# Binder mutations against a DUF2867 domain-containing protein

The target is a DUF2867 domain-containing protein: MKKVIEEKLLLKKHHQNLLNPIDFTDTFSTTNHQDSIKVIAQSIFNYTPKWIDVLFNIRNRIASFIGLKNEIPKDYNNEFRTGGYVGFFKIYNCGDSECILGVNDSHLNFRVIITKETSNYYNIKVTTLVQYNNLKGKIYMSIIKPFHQIIVRRMVSNAFKQKIQR

The starting minibinder is: MSKEEKEYEEILKLFAEAMKLSAKLYKLQKKLMKIIEDDDDEDEEEKMEIALEMRKVVNKQMKVFAKIIEIVEKQLKEKKK

Predicted starting complex, target first:
Amino acid sequence: MKKVIEEKLLLKKHHQNLLNPIDFTDTFSTTNHQDSIKVIAQSIFNYTPKWIDVLFNIRNRIASFIGLKNEIPKDYNNEFRTGGYVGFFKIYNCGDSECILGVNDSHLNFRVIITKETSNYYNIKVTTLVQYNNLKGKIYMSIIKPFHQIIVRRMVSNAFKQKIQR
Amino acid sequence: MSKEEKEYEEILKLFAEAMKLSAKLYKLQKKLMKIIEDDDDEDEEEKMEIALEMRKVVNKQMKVFAKIIEIVEKQLKEKKK
Repeated sequence: MKKVIEEKLLLKKHHQNLLNPIDFTDTFSTTNHQDSIKVIAQSIFNYTPKWIDVLFNIRNRIASFIGLKNEIPKDYNNEFRTGGYVGFFKIYNCGDSECILGVNDSHLNFRVIITKETSNYYNIKVTTLVQYNNLKGKIYMSIIKPFHQIIVRRMVSNAFKQKIQR
Repeated sequence: MSKEEKEYEEILKLFAEAMKLSAKLYKLQKKLMKIIEDDDDEDEEEKMEIALEMRKVVNKQMKVFAKIIEIVEKQLKEKKK
């Protein structure tokens, strides 16, 4: 079985209002029945292979070209709580079964929803939501989408732990 | 051929070039995604080569878009006068 799969999931009602409208969404799923949602979220950002760093560099070059800001937020901190950050994303909410991350920009808004289910083999879902604020945001997303898919799939695999079988 | 017609033809050529670069990016993305799906931890050099090629293609694509933007902005400025 693959460590990470792409799924097409219907958004839950409370997720549908995180951005209005939602212009783009995708979901990448993996397996981890052992770790808490906090450990899973931190694991996703814990390691980047060098070739992934090239893809981040590409994304940052495209962002600079379009005029997106790449500055560290003034309220940045490494605390894993509401108002803290993990990777480049602000933690909006983190409970026992879901963590909502995001970033807002003048061109586009992102939300990343990490959920842990108690059933199913692929019990960890990482869903990206994007809202375009203008034409530059739409252009940016259309250019970086193939890089986004590679980056997210690889980074989600960092959370993978084989289900314990006896 | 008028100046406006020459500029329109240049913009069309630049869009065609941008689409060719997008097609190349698509092929590279599919190749890299397949390597990742096979869970081959020993292919880090091949993944790096593909990522670097993608960067080269994106750099070319951004130069093409910069030229298109320059021409269009010049045209809009002239027409709003």

All structures here are computer models, and every effect on binding is predicted from them rather than measured.

## 1. p.Leu52Tyr and p.Arg55Leu

On the binder's second helix, Leu52 rests against target Val54, and Arg55 against Val54 and Ile58. Does predicted binding survive p.Leu52Tyr with p.Arg55Leu intact?

No, it weakens, so the starting design remains the baseline. Tyr52 only grazes target Val54, while Leu55 meets Ile58 and Arg61. Poorer coverage of Val54 may contribute, but this variant cannot separate the two mutations.

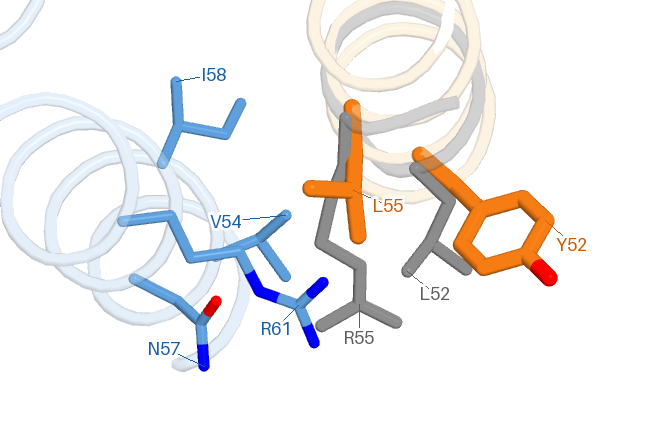
p.Leu52Tyr and p.Arg55Leu, with old side chains gray, new ones orange, and target Val54, Asn57, Ile58 and Arg61 blue. Dashes in these pictures mark polar contacts in a single prediction; the discussion ignores those that don't recur across predictions.

## 2. p.Ile69Leu

Further along that helix, binder Ile69 touches target Phe65. What does p.Ile69Leu do to predicted affinity?

Nothing meaningful, and the baseline stays. Leucine touches the same ring, plausibly because it matches isoleucine in size and hydrophobicity. Elsewhere, binder Glu37 loses its salt bridge to target Lys2.

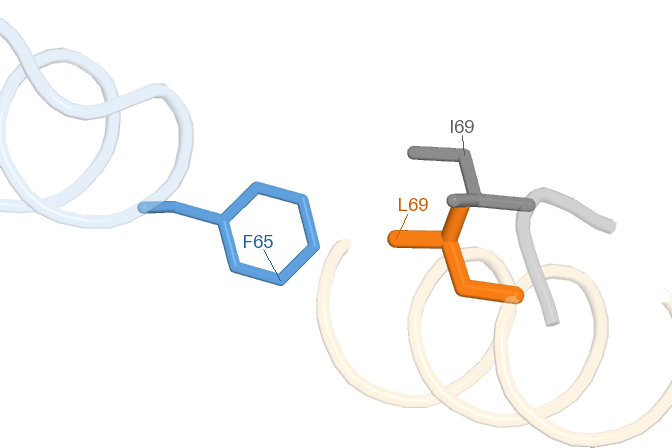
p.Ile69Leu beside target Phe65.

## 3. p.Glu37Gln and p.Ile69Ala

Glu37, on the binder's first helix, forms a salt bridge with target Lys2 and leans on Arg153, while binder Ile69 meets target Phe65. Is the variant with p.Glu37Gln and p.Ile69Ala predicted to hold on as well as before?

Yes, about as well, though it is not adopted. Gln37 merely brushes target Lys2 and Arg153, and Ala69 makes no lasting contact. Neither original side chain appears essential in this baseline.

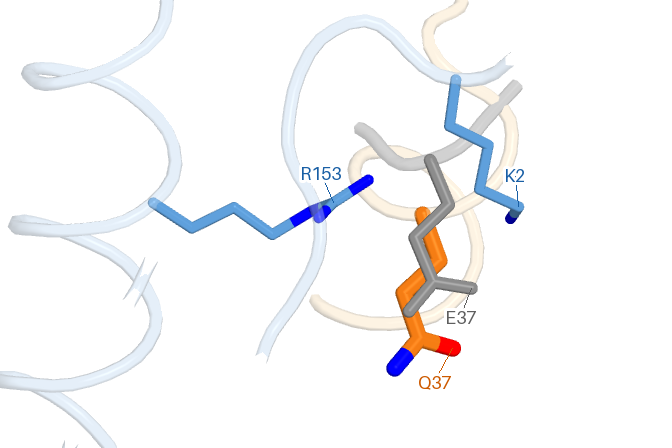
p.Glu37Gln with target Lys2 and Arg153.

## 4. p.Ile36Tyr and p.Met62Trp

Binder Ile36, on the first helix, contacts target Trp51 and Arg153. Met62, on the second, contacts target Arg61, Ile62 and Phe65. Does p.Ile36Tyr with p.Met62Trp strengthen the binder's modelled hold?

No, predicted binding gets weaker, and both are dropped. Tyr36 adds target Arg154 and a hydrogen bond to Ser157, while Trp62 loses target Arg61. Either bulky ring might fit poorly enough to outweigh the added contacts.

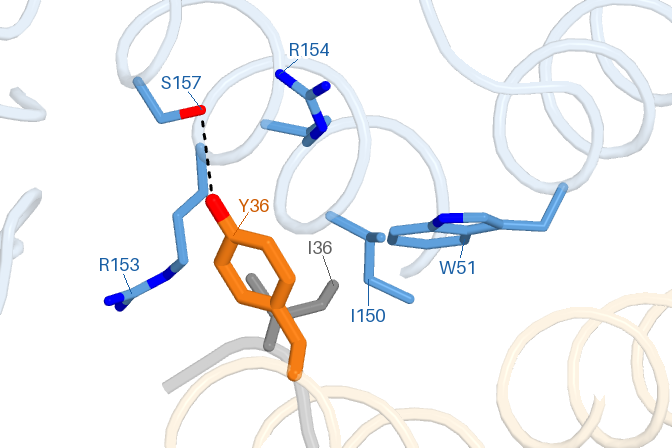
p.Ile36Tyr among target Trp51, Arg153, Arg154 and Ser157.

## 5. p.Met48Ile

Early in the second helix, binder Met48 lies against target Lys50, Trp51 and Val54. What is the predicted verdict on p.Met48Ile: tighter, looser or the same binding?

Tighter, and this variant becomes the baseline. Ile48 keeps target Trp51 and Val54 but leaves Lys50. Elsewhere, binder Leu25 and Tyr26 reach target Pro146, and binder Gln29 hydrogen-bonds to its backbone, although some other contacts disappear. The shorter, less flexible hydrophobic side chain may help both helices settle against the target.

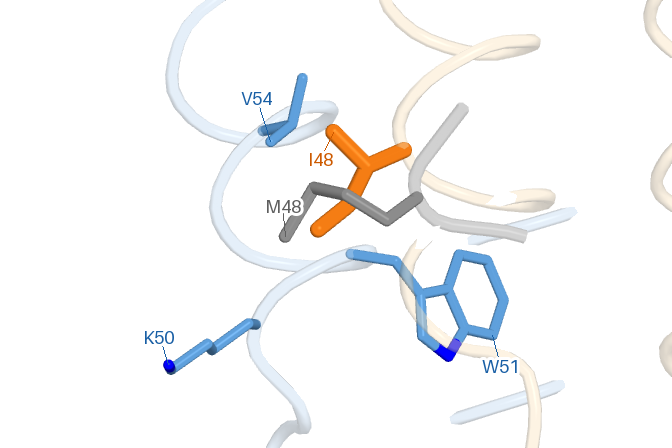
p.Met48Ile with target Lys50, Trp51 and Val54.

## 6. p.Gln29Arg

On the first helix, binder Gln29 touches target Pro146 and Ile150, and hydrogen-bonds to Gln149 and the Pro146 backbone. Does modelled binding survive p.Gln29Arg intact?

Yes, essentially intact, and the baseline keeps glutamine. Arg29 gives up the backbone bond but retains the other contacts, and now lies along target Gln149 too. Its ability to donate hydrogen bonds probably makes arginine an adequate substitute.

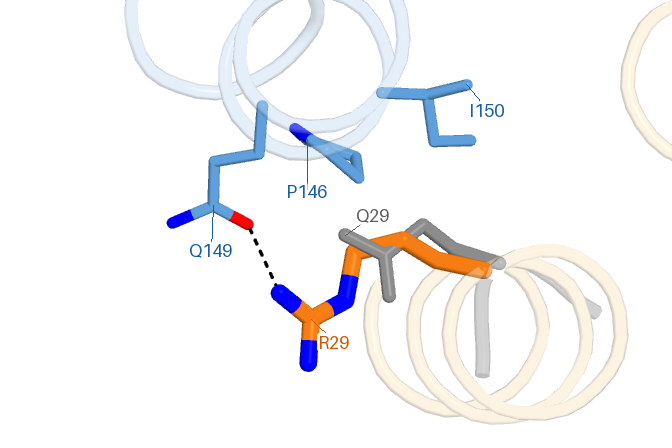
p.Gln29Arg with target Pro146, Gln149 and Ile150.

## 7. p.Gln29Glu

The same binder glutamine, bonded to target Gln149 and the Pro146 backbone, now becomes an acid of similar shape. What does p.Gln29Glu do to computed affinity?

It lowers it sharply, and the mutation is discarded. Glu29 still touches target Pro146 and Ile150, but both hydrogen bonds vanish, along with several contacts elsewhere. Unlike glutamine and arginine, charged glutamate cannot donate a hydrogen bond, and its unpaired carboxylate is probably costly beside these nonpolar residues.

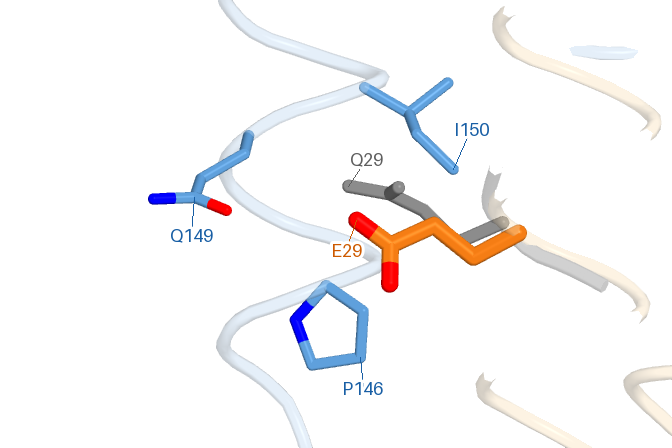
p.Gln29Glu with target Pro146, Gln149 and Ile150.

## 8. p.Asp41Glu

Asp41, in the loop between the binder's helices, has no consistent target partner. Is the p.Asp41Glu variant expected to hold on as well as before?

Yes, about as well, leaving the baseline unchanged. Glu41 finds no steady partner either, so extending the same charge seems to matter little.

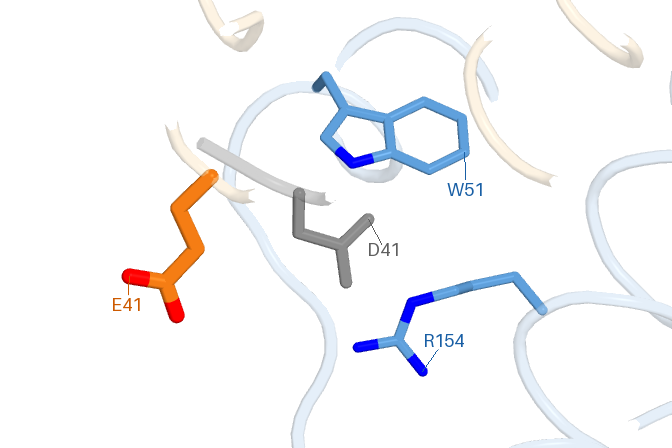
p.Asp41Glu with target Trp51 and Arg154.

## 9. p.Arg55Lys

Binder Arg55 now rests on target Ile58, near the target's similarly charged Arg61. Does p.Arg55Lys strengthen the predicted hold?

No, modelled binding stays roughly where it was, and arginine remains. Lysine reproduces both the Ile58 contact and the closeness of positive charges, which likely explains the tie.

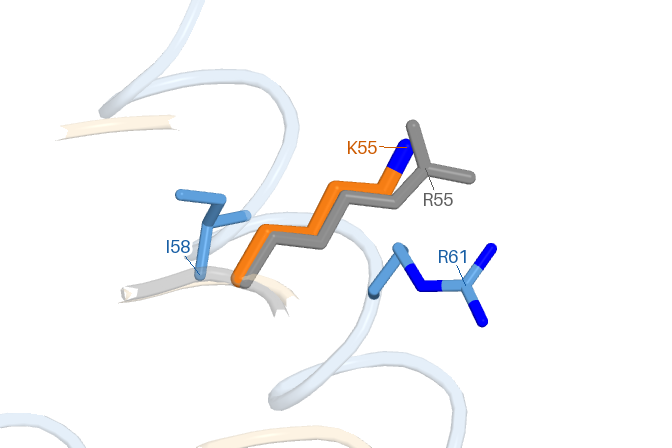
p.Arg55Lys beside target Ile58 and Arg61.

## 10. p.Glu37Arg

In this baseline, binder Glu37 forms salt bridges with target Lys2 and Arg153. Is computed binding tighter, looser or the same after the charge reversal p.Glu37Arg?

About the same, so the baseline stands. Arg37 has no stable contact with the target. As with glutamine here, losing the charge pairing seems cheap, perhaps because water competes well for these groups.

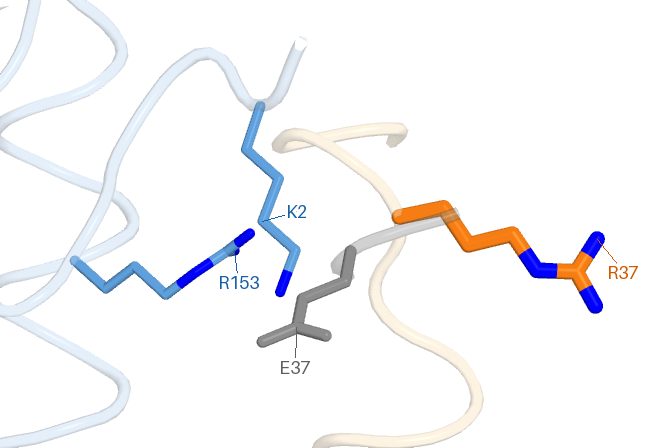
p.Glu37Arg with target Lys2 and Arg153.

## 11. p.Met62Trp

Binder Met62 now sits against target Ile62 and Phe65. Does predicted binding survive p.Met62Trp alone intact?

No, it weakens, and methionine stays. Trp62 keeps target Phe65 and reaches Ile66 and Ile143, but leaves Ile62. Nearby, binder Val58 loses target Ile58 and Ile143. The rigid indole probably disrupts packing that flexible methionine allows, which could also contribute to the result of variant 4.

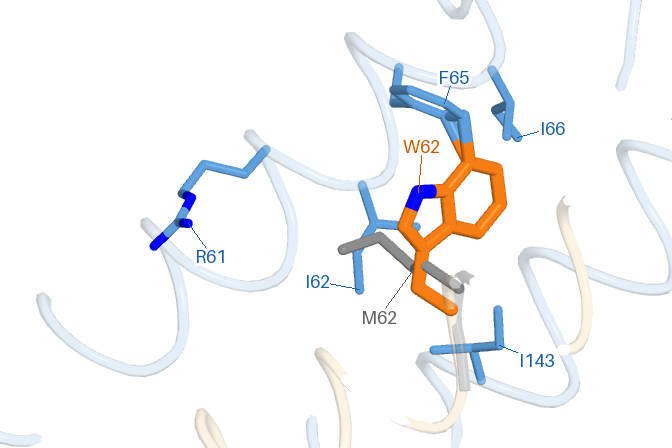
p.Met62Trp among target Ile62, Phe65, Ile66 and Ile143.

## 12. p.Leu21Tyr and p.Lys47Leu

Binder Leu21, on the first helix, makes no lasting target contact, while Lys47, on the second, touches target Trp51. What do p.Leu21Tyr and p.Lys47Leu together do to predicted affinity?

They raise it, and both join the baseline. Tyr21 still has no steady partner, and Leu47 stays on target Trp51. Binder Glu42 gains contacts with target Trp51 and Arg154, including a hydrogen bond to the tryptophan. Leucine may suit the aromatic ring better than charged lysine, but neither mutation is tested alone. Binder Val58 again loses target Ile58 and Ile143, so that loss is unlikely to explain variant 11 by itself.

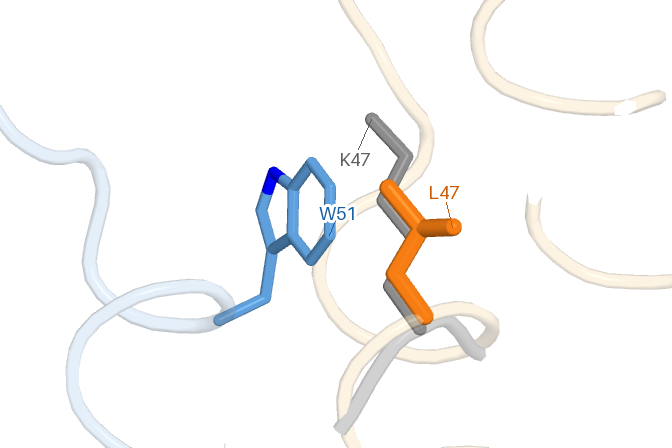
p.Lys47Leu beside target Trp51.

## 13. p.Phe65Tyr and p.Ile69Leu

On the second helix, binder Phe65 meets the target's own Phe65, Ile139 and Ile143. Binder Ile69 now touches target Phe65, Lys136 and Ile139. Is the variant with p.Phe65Tyr and p.Ile69Leu predicted to hold on as well as before?

Yes, about as well, but neither is kept. Tyr65 preserves the ring's contacts and adds a hydrogen bond to target Ser142. Leu69 trades target Phe65 for Leu135, plausibly an even hydrophobic exchange.

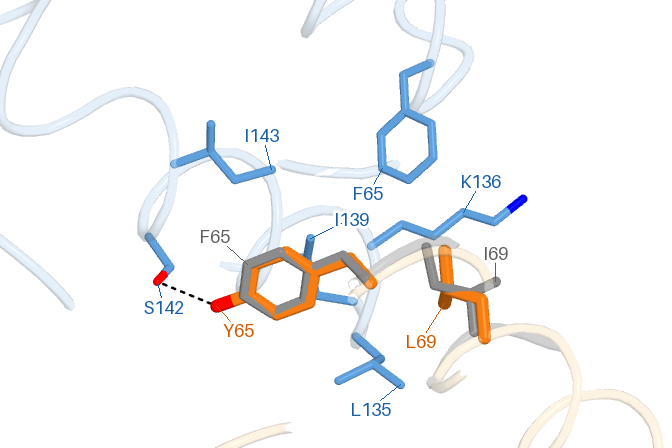
p.Phe65Tyr and p.Ile69Leu with target Phe65, Leu135, Lys136, Ile139, Ser142 and Ile143.

## 14. p.Met33Leu and p.Arg55Leu

Binder Met33, on the first helix, contacts target Gln149, Ile150 and Arg153, while binder Arg55 lies on target Ile58 near Arg61. Does p.Met33Leu with p.Arg55Leu strengthen modelled binding?

No, it stays roughly level, and the baseline is unchanged. Leu33 keeps target Ile150 and Arg153 but loses Gln149. Leu55 touches target Ile58 and Arg61 without the charge repulsion. The effects may be small or may cancel, and the result casts some suspicion on p.Leu52Tyr in variant 1.

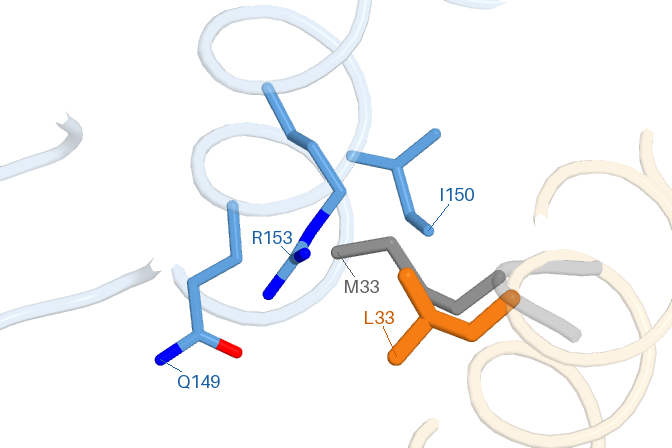
p.Met33Leu with target Gln149, Ile150 and Arg153.

## 15. p.Glu49Ala

Binder Glu49, on the second helix, has no regular target contact. What is the computed verdict on p.Glu49Ala: tighter, looser or the same?

Much the same, and glutamate stays. Alanine also lacks a partner, suggesting that this position contributes little to the interface.

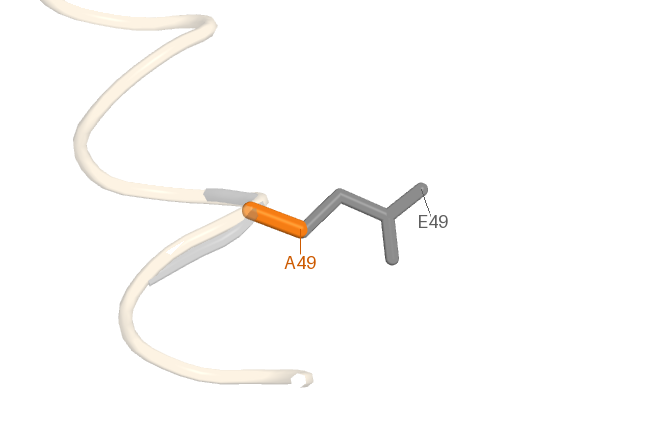
p.Glu49Ala, with no target residue near enough to draw.

## 16. p.Phe65Tyr

Binder Phe65 nestles among target Phe65, Ile139 and Ile143. Does predicted binding survive p.Phe65Tyr alone intact?

Yes, intact but without clear gain, so phenylalanine remains. Tyr65 keeps those neighbours and again hydrogen-bonds to target Ser142. That bond may only repay the cost of taking the hydroxyl out of water.

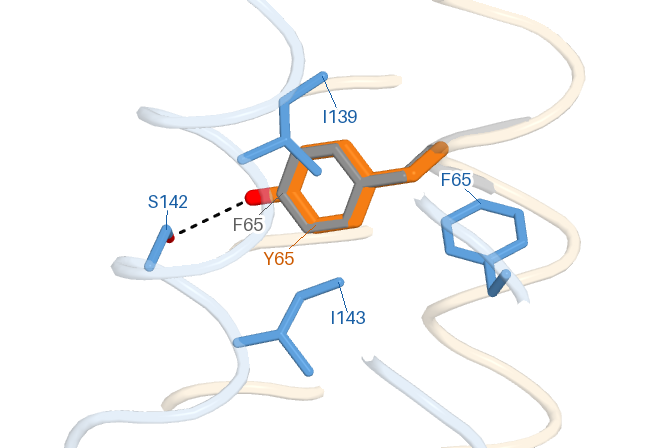
p.Phe65Tyr with target Phe65, Ile139, Ser142 and Ile143.

## The final design

The best design overall is variant 12, carrying p.Leu21Tyr, p.Lys47Leu and p.Met48Ile. It is predicted to bind far better than the starting design, and its interface is modelled with confidence.

Its sequence is: MSKEEKEYEEILKLFAEAMKYSAKLYKLQKKLMKIIEDDDDEDEEELIEIALEMRKVVNKQMKVFAKIIEIVEKQLKEKKK

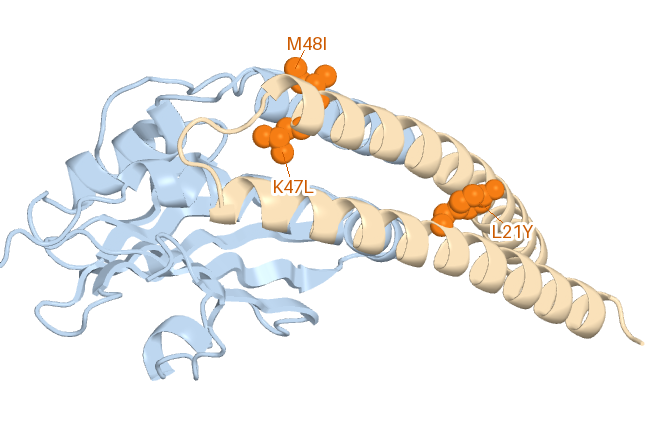
The final complex, with the target pale blue, the binder pale orange and side chains that differ from the start as orange spheres.

## What this target wants from a binder

The predictions favor a largely hydrophobic face across both binder helices. Binder Leu32, Ile36, Leu47 and Ile48 gather around target Trp51. Isoleucine at 48 is the only individually demonstrated gain, while Leu47 is supported only together with Tyr21. Binder Leu25, Met54 and Val58 cover target Phe147, although no variant tests them. Near target Phe65, the models prefer methionine to tryptophan at binder position 62 and accept phenylalanine or tyrosine at 65.

Binder position 29 appears to need a hydrogen-bond donor, glutamine or arginine, facing target Gln149. Binder positions 37, 41, 49, 55 and 69 appear more forgiving.

The predictions argue most strongly against glutamate at 29, and also against tryptophan at 62. Tyrosines at 36 and 52 are suspect, though each is tested only in a pair. Overall, the models seem to reward well-fitting nonpolar side chains and a preserved donor at 29 more than extra bulk or additional polar contacts.